Substitutions in a nanobody against ThiS

The target is the sulfur carrier protein ThiS from Bacteroidales.

Target sequence: MVMTDVFFMYYVMKIEINGKEIVVEGDSITIGDLLSNCGIDGKGRAVAVGNRVVPKREWQEFIVEDGMKVTVIKAVCGG

Starting nanobody, numbered sequentially along the chain: DVQLQASGGGSVQAGGSLRLSCVASQNISDFAYMGWYRQVPGSQRERVALILDDSTRYAGSVEGRFTISRDNAKNSIYLQMNNLKPEDSAVYYCRAYDYGNYWGQGTQVTVSS

Modelled complex:
Amino acid sequence: MVMTDVFFMYYVMKIEINGKEIVVEGDSITIGDLLSNCGIDGKGRAVAVGNRVVPKREWQEFIVEDGMKVTVIKAVCGG
Amino acid sequence: DVQLQASGGGSVQAGGSLRLSCVASQNISDFAYMGWYRQVPGSQRERVALILDDSTRYAGSVEGRFTISRDNAKNSIYLQMNNLKPEDSAVYYCRAYDYGNYWGQGTQVTVSS
């Protein structure tokens, strides 16, 4: 056993939220967990991954991976 | 059922090029994102490239040498592999994600020195 090192394989990913890069443990994360991890309240928000709007009912299923760009905006109606 | 068919593998000398193709049984615009992975026997499958809308991401070891692209009209994605190295030898798989993973059959790439 090396006195200073215990080494494990682990993954981190870099995900961009609203132009700001964050570091998240793992090789994937759901939108719901990503928002919770970042302390973002989902109420009244719309989320897009790239250019794809992901409905709130799908946030707990949609998988975000390393290098993806996530946009969180206030949901608005009409033009 | 979604089917993905990868092709275009083969043997080349180091420094050579190959172009992989992956044809889907449905419109690829229906998938949230797609990618290419590779696997050497005894190792985990690793992501080589990802395409989501107009965004692309690459493994650091292939950055600048490989290019992922898509052609919605042909229901296909591609991987252009330039300046190939022996460490690029692997079975290459295409993947589509849409609330579940769909994997193609592998296509072997062998790069000799």

All structures and binding effects described here are computed predictions, not measurements.

Q: Should Ala32Asp, Asp53Ile, Arg95Tyr and Tyr97Ala make the nanobody bind worse than the starting design, our first baseline?

A: Yes, far worse by prediction, with no reliable complex. In the baseline, Arg95 in CDR3 forms a salt bridge with target Glu65, and Tyr97 hydrogen-bonds to the backbone of target Glu61 and Ile63. Tyrosine lacks arginine's charge and alanine has no hydroxyl, but any of the four changes could contribute.

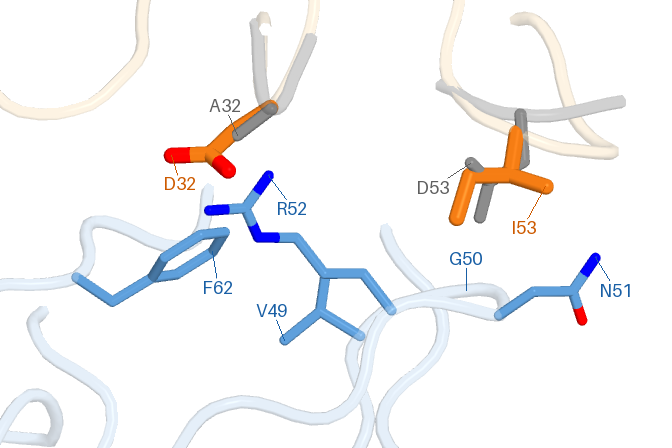
Ala32Asp and Asp53Ile overlaid on the baseline pose near target Asn51, Arg52 and Phe62, with old side chains gray, new ones orange and target residues blue. Dashes in these pictures mark polar contacts in a single prediction; a bond that most other predictions lack is treated as absent in the text.

Q: Would Tyr33Ile with Arg57Ile count as affinity maturation?

A: No, predicted affinity erodes sharply, and the pose becomes uncertain. The nanobody's Tyr33, in CDR1, lies against target Phe62, Glu65 and Met68 and hydrogen-bonds to Glu65 and the Ile63 backbone. Isoleucine offers neither ring nor hydroxyl, probably a greater loss than Arg57's contact with target Gly67.

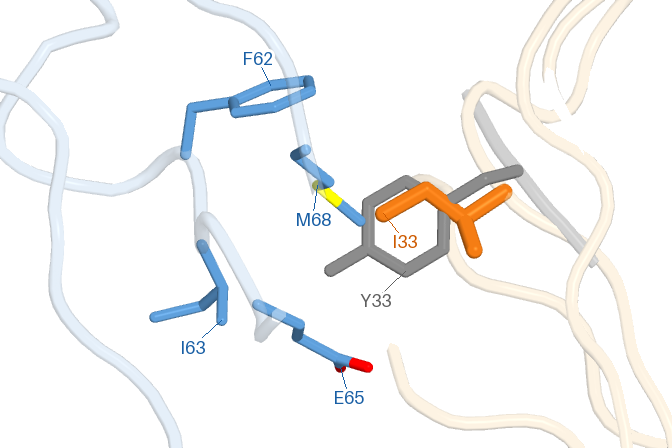
Tyr33Ile overlaid on the baseline pose, with target Phe62, Ile63, Glu65 and Met68.

Q: What are Ala32Pro, Leu52Tyr, Arg57Lys and Tyr97Leu likely to do to binding?

A: They are predicted to diminish it greatly, leaving no dependable arrangement. Leucine cannot make Tyr97's hydrogen bonds, and proline may distort CDR1 where Ala32 meets target Arg52 and Phe62. This step cannot judge the substitutions individually.

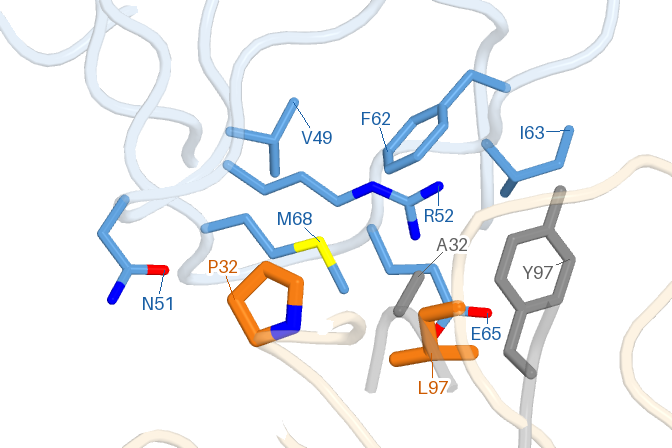
Tyr97Leu and Ala32Pro with target Arg52, Phe62 and Ile63.

Q: With Leu52Tyr and Asp53Ser, is binding stronger or weaker?

A: Stronger, as modelled, and this becomes the baseline. In CDR2, Tyr52 keeps leucine's packing against target Val49 and Met68, adds Gly50, and hydrogen-bonds to the Lys69 backbone. The nanobody's Ser53 retains the hydrogen bond to the backbone of target Asn51 and also touches Gly50. A longer ring beside a small polar residue seems to suit this patch.

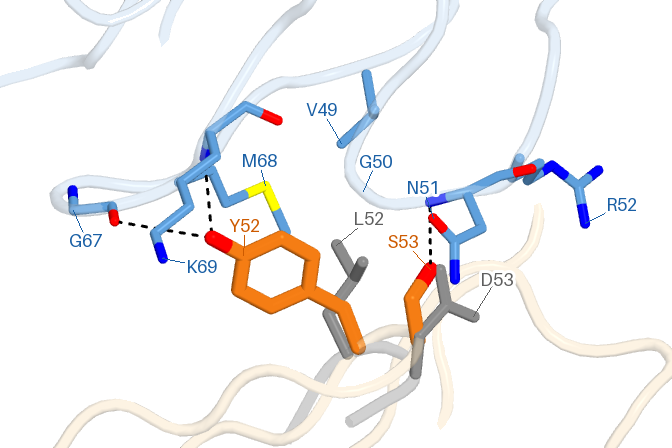
Leu52Tyr and Asp53Ser with target Val49, Gly50, Asn51, Met68 and Lys69.

Q: Do Ala32Ser and Arg57Asp make this a weaker binder?

A: Yes, it is predicted to be weaker, so the baseline stays. Ser32 still touches target Phe62 but no longer Arg52. Asp57 replaces a salt bridge to target Asp66 with a like charge, which may repel. Two other salt bridges disappear, from nanobody Arg47 to target Glu65 and from nanobody Asp98 to target Arg52, although Ser53 gains a hydrogen bond to the backbone of target Val49.

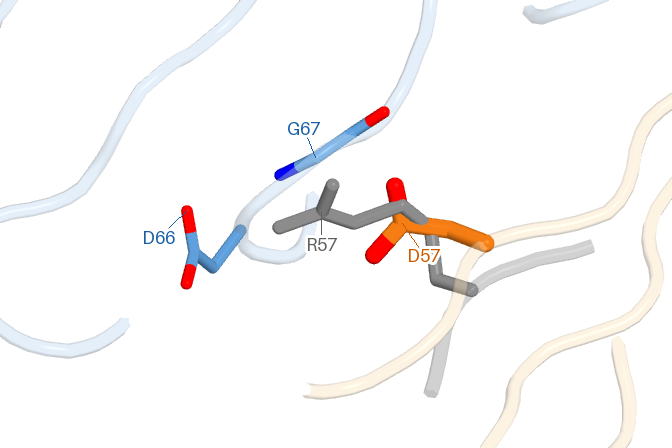
Arg57Asp with target Asp66 and Gly67.

Q: Do Tyr52Gln and Ser53Asp favour binding or disfavour it?

A: They strongly disfavour it in the prediction, which finds no convincing fit. Glutamine gives up the ring lying against target Val49, Gly50 and Met68. The starting nanobody accommodated Asp53, so losing that ring is a plausible cause.

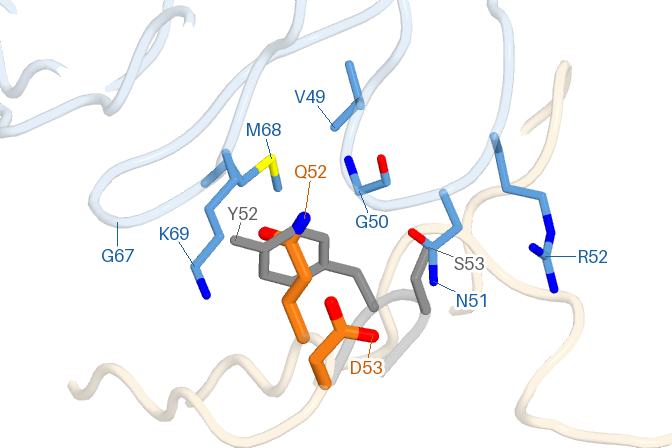
Tyr52Gln and Ser53Asp with target Val49, Gly50, Asn51 and Met68.

Q: Should a variant with Tyr33Phe, Ser53Val, Ser55Thr and Arg57Leu bind worse than the baseline?

A: Yes, it is expected to bind far worse, and its placement is unreliable. Phenylalanine and valine remove the hydroxyls with which Tyr33 engages target Ile63 and Glu65, and Ser53 engages target Asn51. Leucine also forfeits the salt bridge to target Asp66. These polar losses may add up.

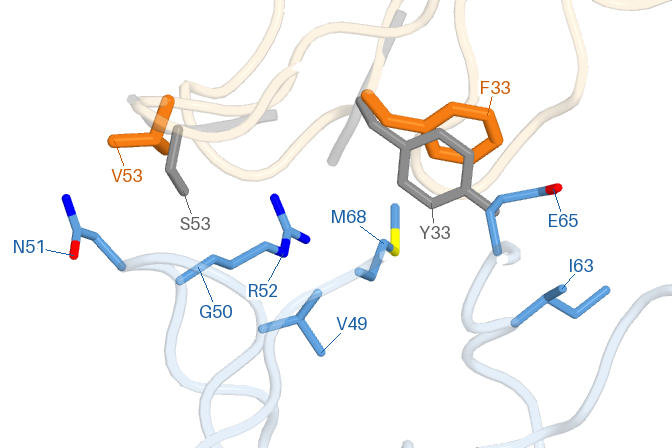
Tyr33Phe and Ser53Val overlaid on the baseline pose, with target Asn51, Ile63 and Glu65.

Q: Would Asp30Thr, Arg95Tyr, Tyr97Lys and Tyr99Lys mature affinity?

A: No, computed affinity falls steeply, with no trustworthy pose. CDR3 gives up its salt bridge to target Glu65 and both rings, including Tyr99's against target Glu58, Glu61 and Phe62. Lysines might seem suited to these acidic surroundings, but here charge apparently cannot make up for the losses.

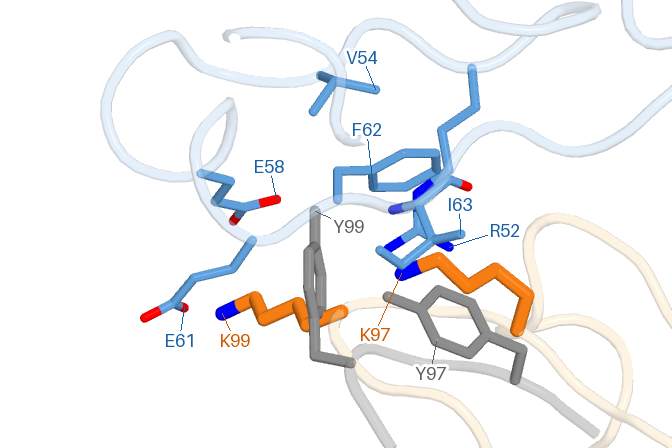
Tyr99Lys and Tyr97Lys with target Glu58, Glu61, Phe62 and Ile63.

Q: What is the likely effect of Leu50Gly with Tyr97Asn?

A: Predicted binding drops greatly, and no clear complex emerges. Glycine removes the CDR2 side chain that rests on target Glu65 and Met68. Asparagine can hydrogen-bond, but is probably too short to stand in for Tyr97 at target Glu61 and Ile63.

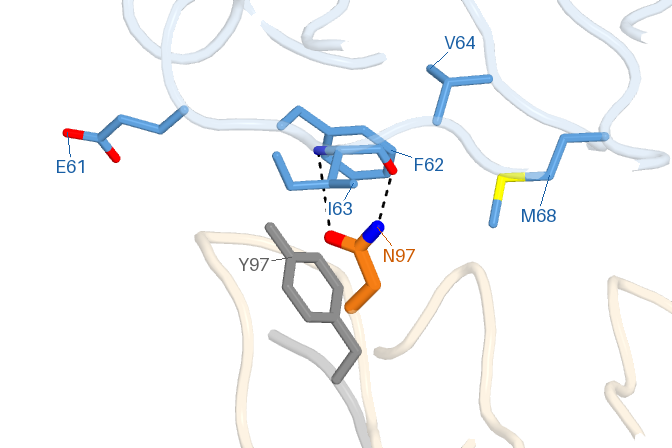
Tyr97Asn with target Glu61, Phe62 and Ile63.

Q: Stronger or weaker with Ala32Pro and Tyr97Leu?

A: Much weaker, by prediction, again without a settled pose. The pair is thus enough to disrupt this baseline, whether through proline constraining CDR1 near target Phe62, leucine dropping the hydrogen bonds to the target backbone, or both.

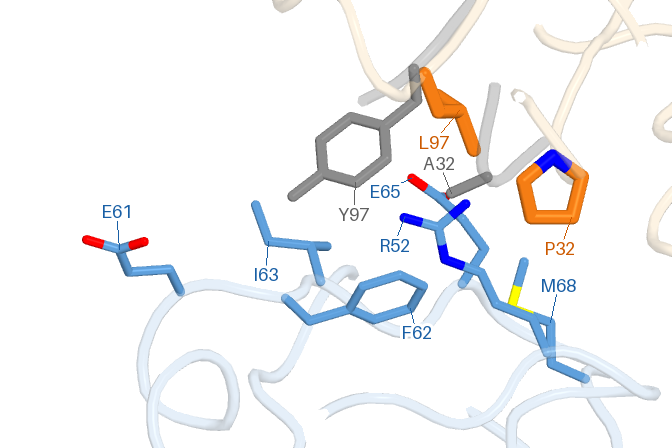
Tyr97Leu and Ala32Pro overlaid on the baseline pose, with target Arg52, Glu61, Phe62 and Ile63.

Q: Do Asp30Glu and Tyr97Arg weaken the binder?

A: Yes, severely in the model, which cannot place it reliably. The nanobody's Asp30 only grazes target Arg52 and its replacement is conservative, so suspicion falls on Tyr97Arg. Flexible arginine may be unable to reproduce the ring's fit against target Ile63.

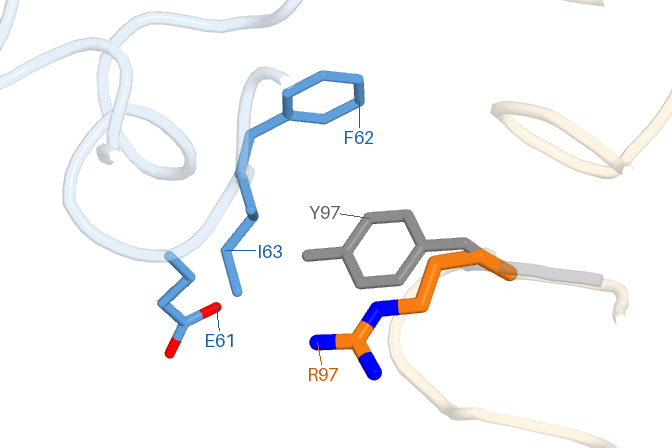
Tyr97Arg overlaid on the baseline pose, with target Glu61, Phe62 and Ile63.

Q: Do Ala32Pro and Tyr52Trp favour binding?

A: They are predicted to disfavour it heavily, and the docking is uncertain. Tryptophan is bulkier than tyrosine and lacks the hydroxyl that reaches the backbone of target Lys69. However, Ala32Pro appears only in poorly faring variants, so tryptophan may not be responsible.

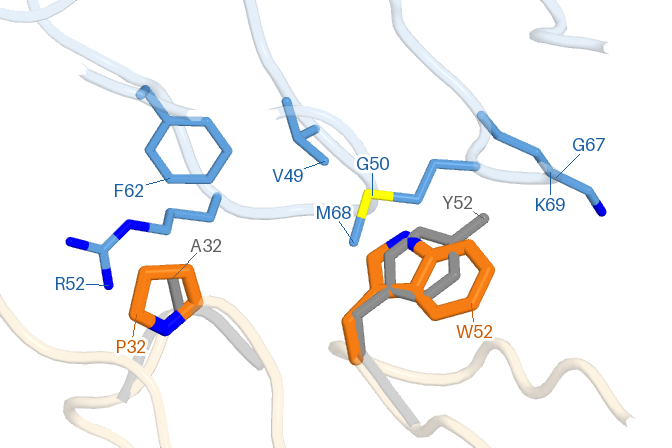
Tyr52Trp and Ala32Pro overlaid on the baseline pose, with target Val49, Phe62, Met68 and Lys69.

Q: Should Asp30Asn, Ala32Tyr, Ser55Thr and Arg57Val bind worse than the baseline?

A: No, the variant is predicted to bind better and becomes the baseline. Tyr32 keeps alanine's contacts with target Arg52 and Phe62 and adds a hydrogen bond to Glu58. The backbones of nanobody Ser29 and Phe31 now hydrogen-bond to target Arg52, which Asn30 only brushes. Val57 still touches target Gly67, while Thr55 makes no lasting contact.

Salt bridges are lost from nanobody Arg57 and Arg47 to target Asp66, and from Asp98 to target Arg52. The new CDR1 contacts plausibly outweigh them, though no substitution is isolated.

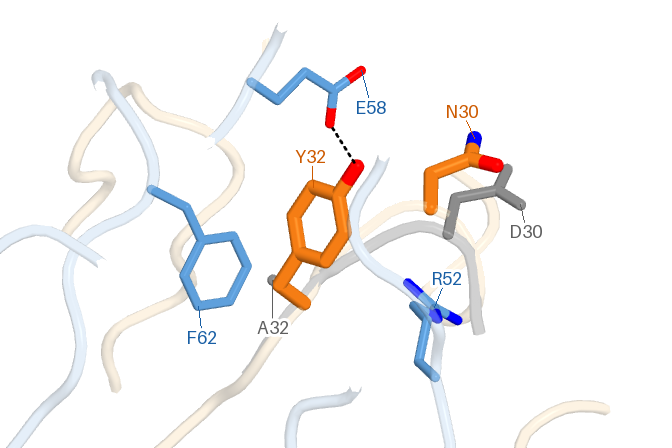
Ala32Tyr and Asp30Asn with target Arg52, Glu58 and Phe62.

Q: Would Phe31Leu, Tyr32Thr, Tyr33Pro and Tyr99Ile be affinity-maturing?

A: No, predicted affinity collapses, along with confidence in the pose. Three tyrosines that surround target Phe62 go at once, taking their hydrogen bonds to target Glu58, Ile63 and Glu65. Proline may also reshape CDR1.

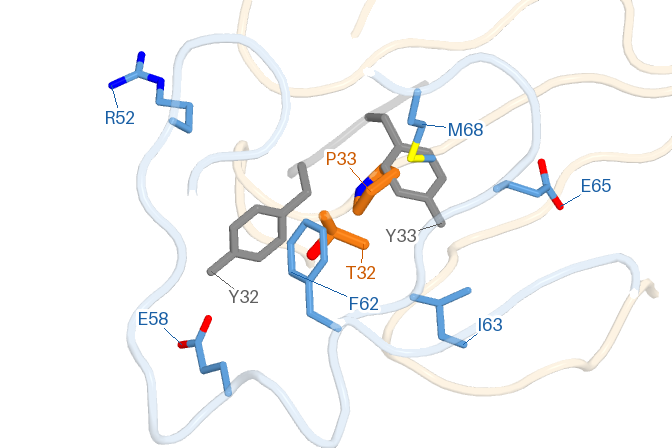
Tyr33Pro and Tyr32Thr with target Glu58, Phe62, Ile63 and Glu65.

Q: What are Tyr32Pro, Ser53Asp, Thr55Ser and Thr56Ala likely to do?

A: They are expected to diminish binding greatly, with no credible complex. Neither threonine has a stable target contact. Likelier causes are the loss of Tyr32's packing and its bond to target Glu58, or aspartate disturbing Ser53's hydrogen bonds to target Asn51.

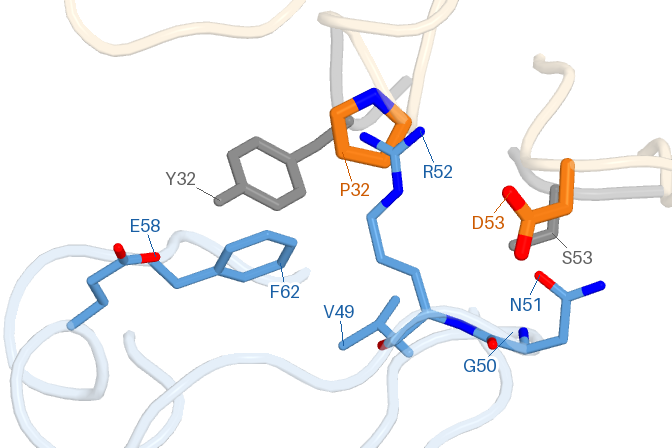
Tyr32Pro and Ser53Asp overlaid on the baseline pose, with target Asn51, Arg52, Glu58 and Phe62.

Q: Is binding stronger or weaker with Asn30Asp, Tyr32Val, Tyr52Phe and Ser53Asp?

A: Far weaker, as computed, and the pose is in doubt. Valine cannot hydrogen-bond to target Glu58, and phenylalanine keeps the ring but loses the bond to target Lys69. Both aspartates occur in the starting nanobody, which points tentatively to the tyrosines.

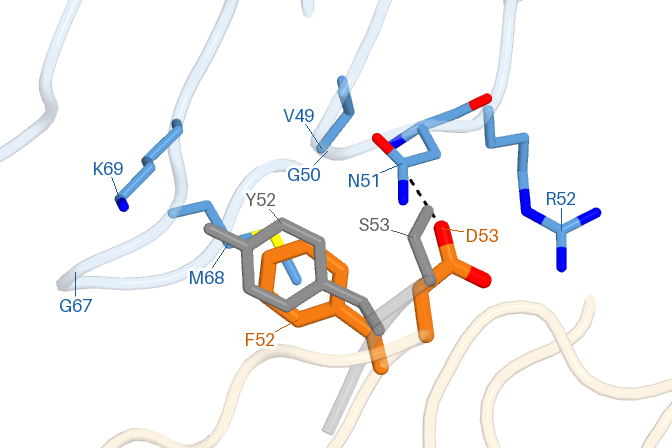
Tyr52Phe and Ser53Asp with target Val49, Asn51, Met68 and Lys69.

Q: Do Thr55Ser and Tyr99Leu make this a weaker binder?

A: No, a stronger one by prediction, and both are kept. Leu99 loses the hydrogen bond to target Glu58 but still packs against Glu58, Glu61 and Phe62. The nanobody's Tyr32 gains packing with target Glu58, as does Leu50 with target Glu65. Position 55 has no lasting contact either way, so perhaps the smaller leucine lets Tyr32 settle in.

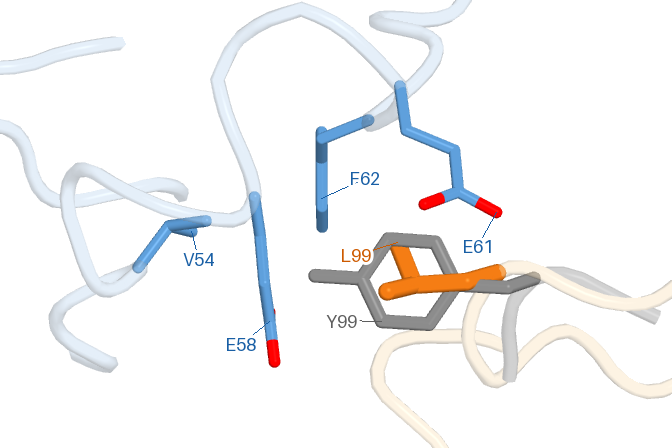
Tyr99Leu with target Val54, Glu58, Glu61 and Phe62.

That variant is the best overall, with a confidently modelled interface and far better predicted binding than the start. It carries Asp30Asn, Ala32Tyr, Leu52Tyr, Asp53Ser, Arg57Val and Tyr99Leu, with position 55 back at serine.

Final nanobody: DVQLQASGGGSVQAGGSLRLSCVASQNISNFYYMGWYRQVPGSQRERVALIYSDSTVYAGSVEGRFTISRDNAKNSIYLQMNNLKPEDSAVYYCRAYDLGNYWGQGTQVTVSS

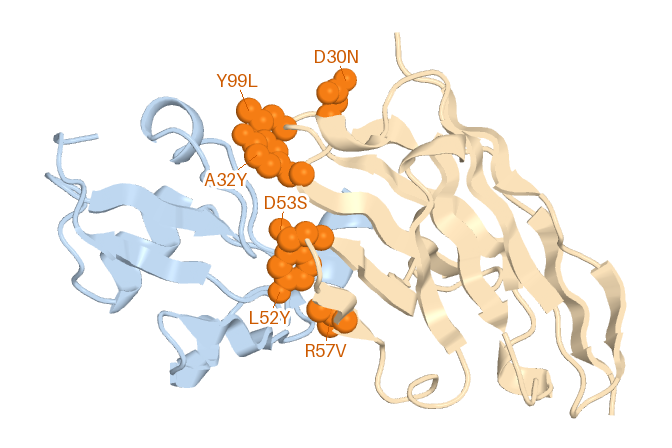
The final complex, with the target pale blue, the nanobody pale orange and side chains differing from the start as orange spheres.

Q: What does this target want from a binder?

A: The predictions favour tyrosines that both pack and hydrogen-bond, at nanobody positions 32, 33, 52 and 97. These cover target Phe62 and Met68 while reaching Glu58, Glu65 and exposed backbone. They also favour small, polar Ser53 beside target Asn51, hydrophobic Leu50 and Leu99, and positive Arg47 and Arg95 facing target Glu65. The CDR1 backbone engages target Arg52, and position 57 can do without a charge.

The predictions argue against replacing Tyr33 or Tyr97, putting proline in CDR1, removing Ser53's hydroxyl, or placing an acid at position 57 beside target Asp66. Every step combined substitutions, so these preferences are inferred from groups of changes.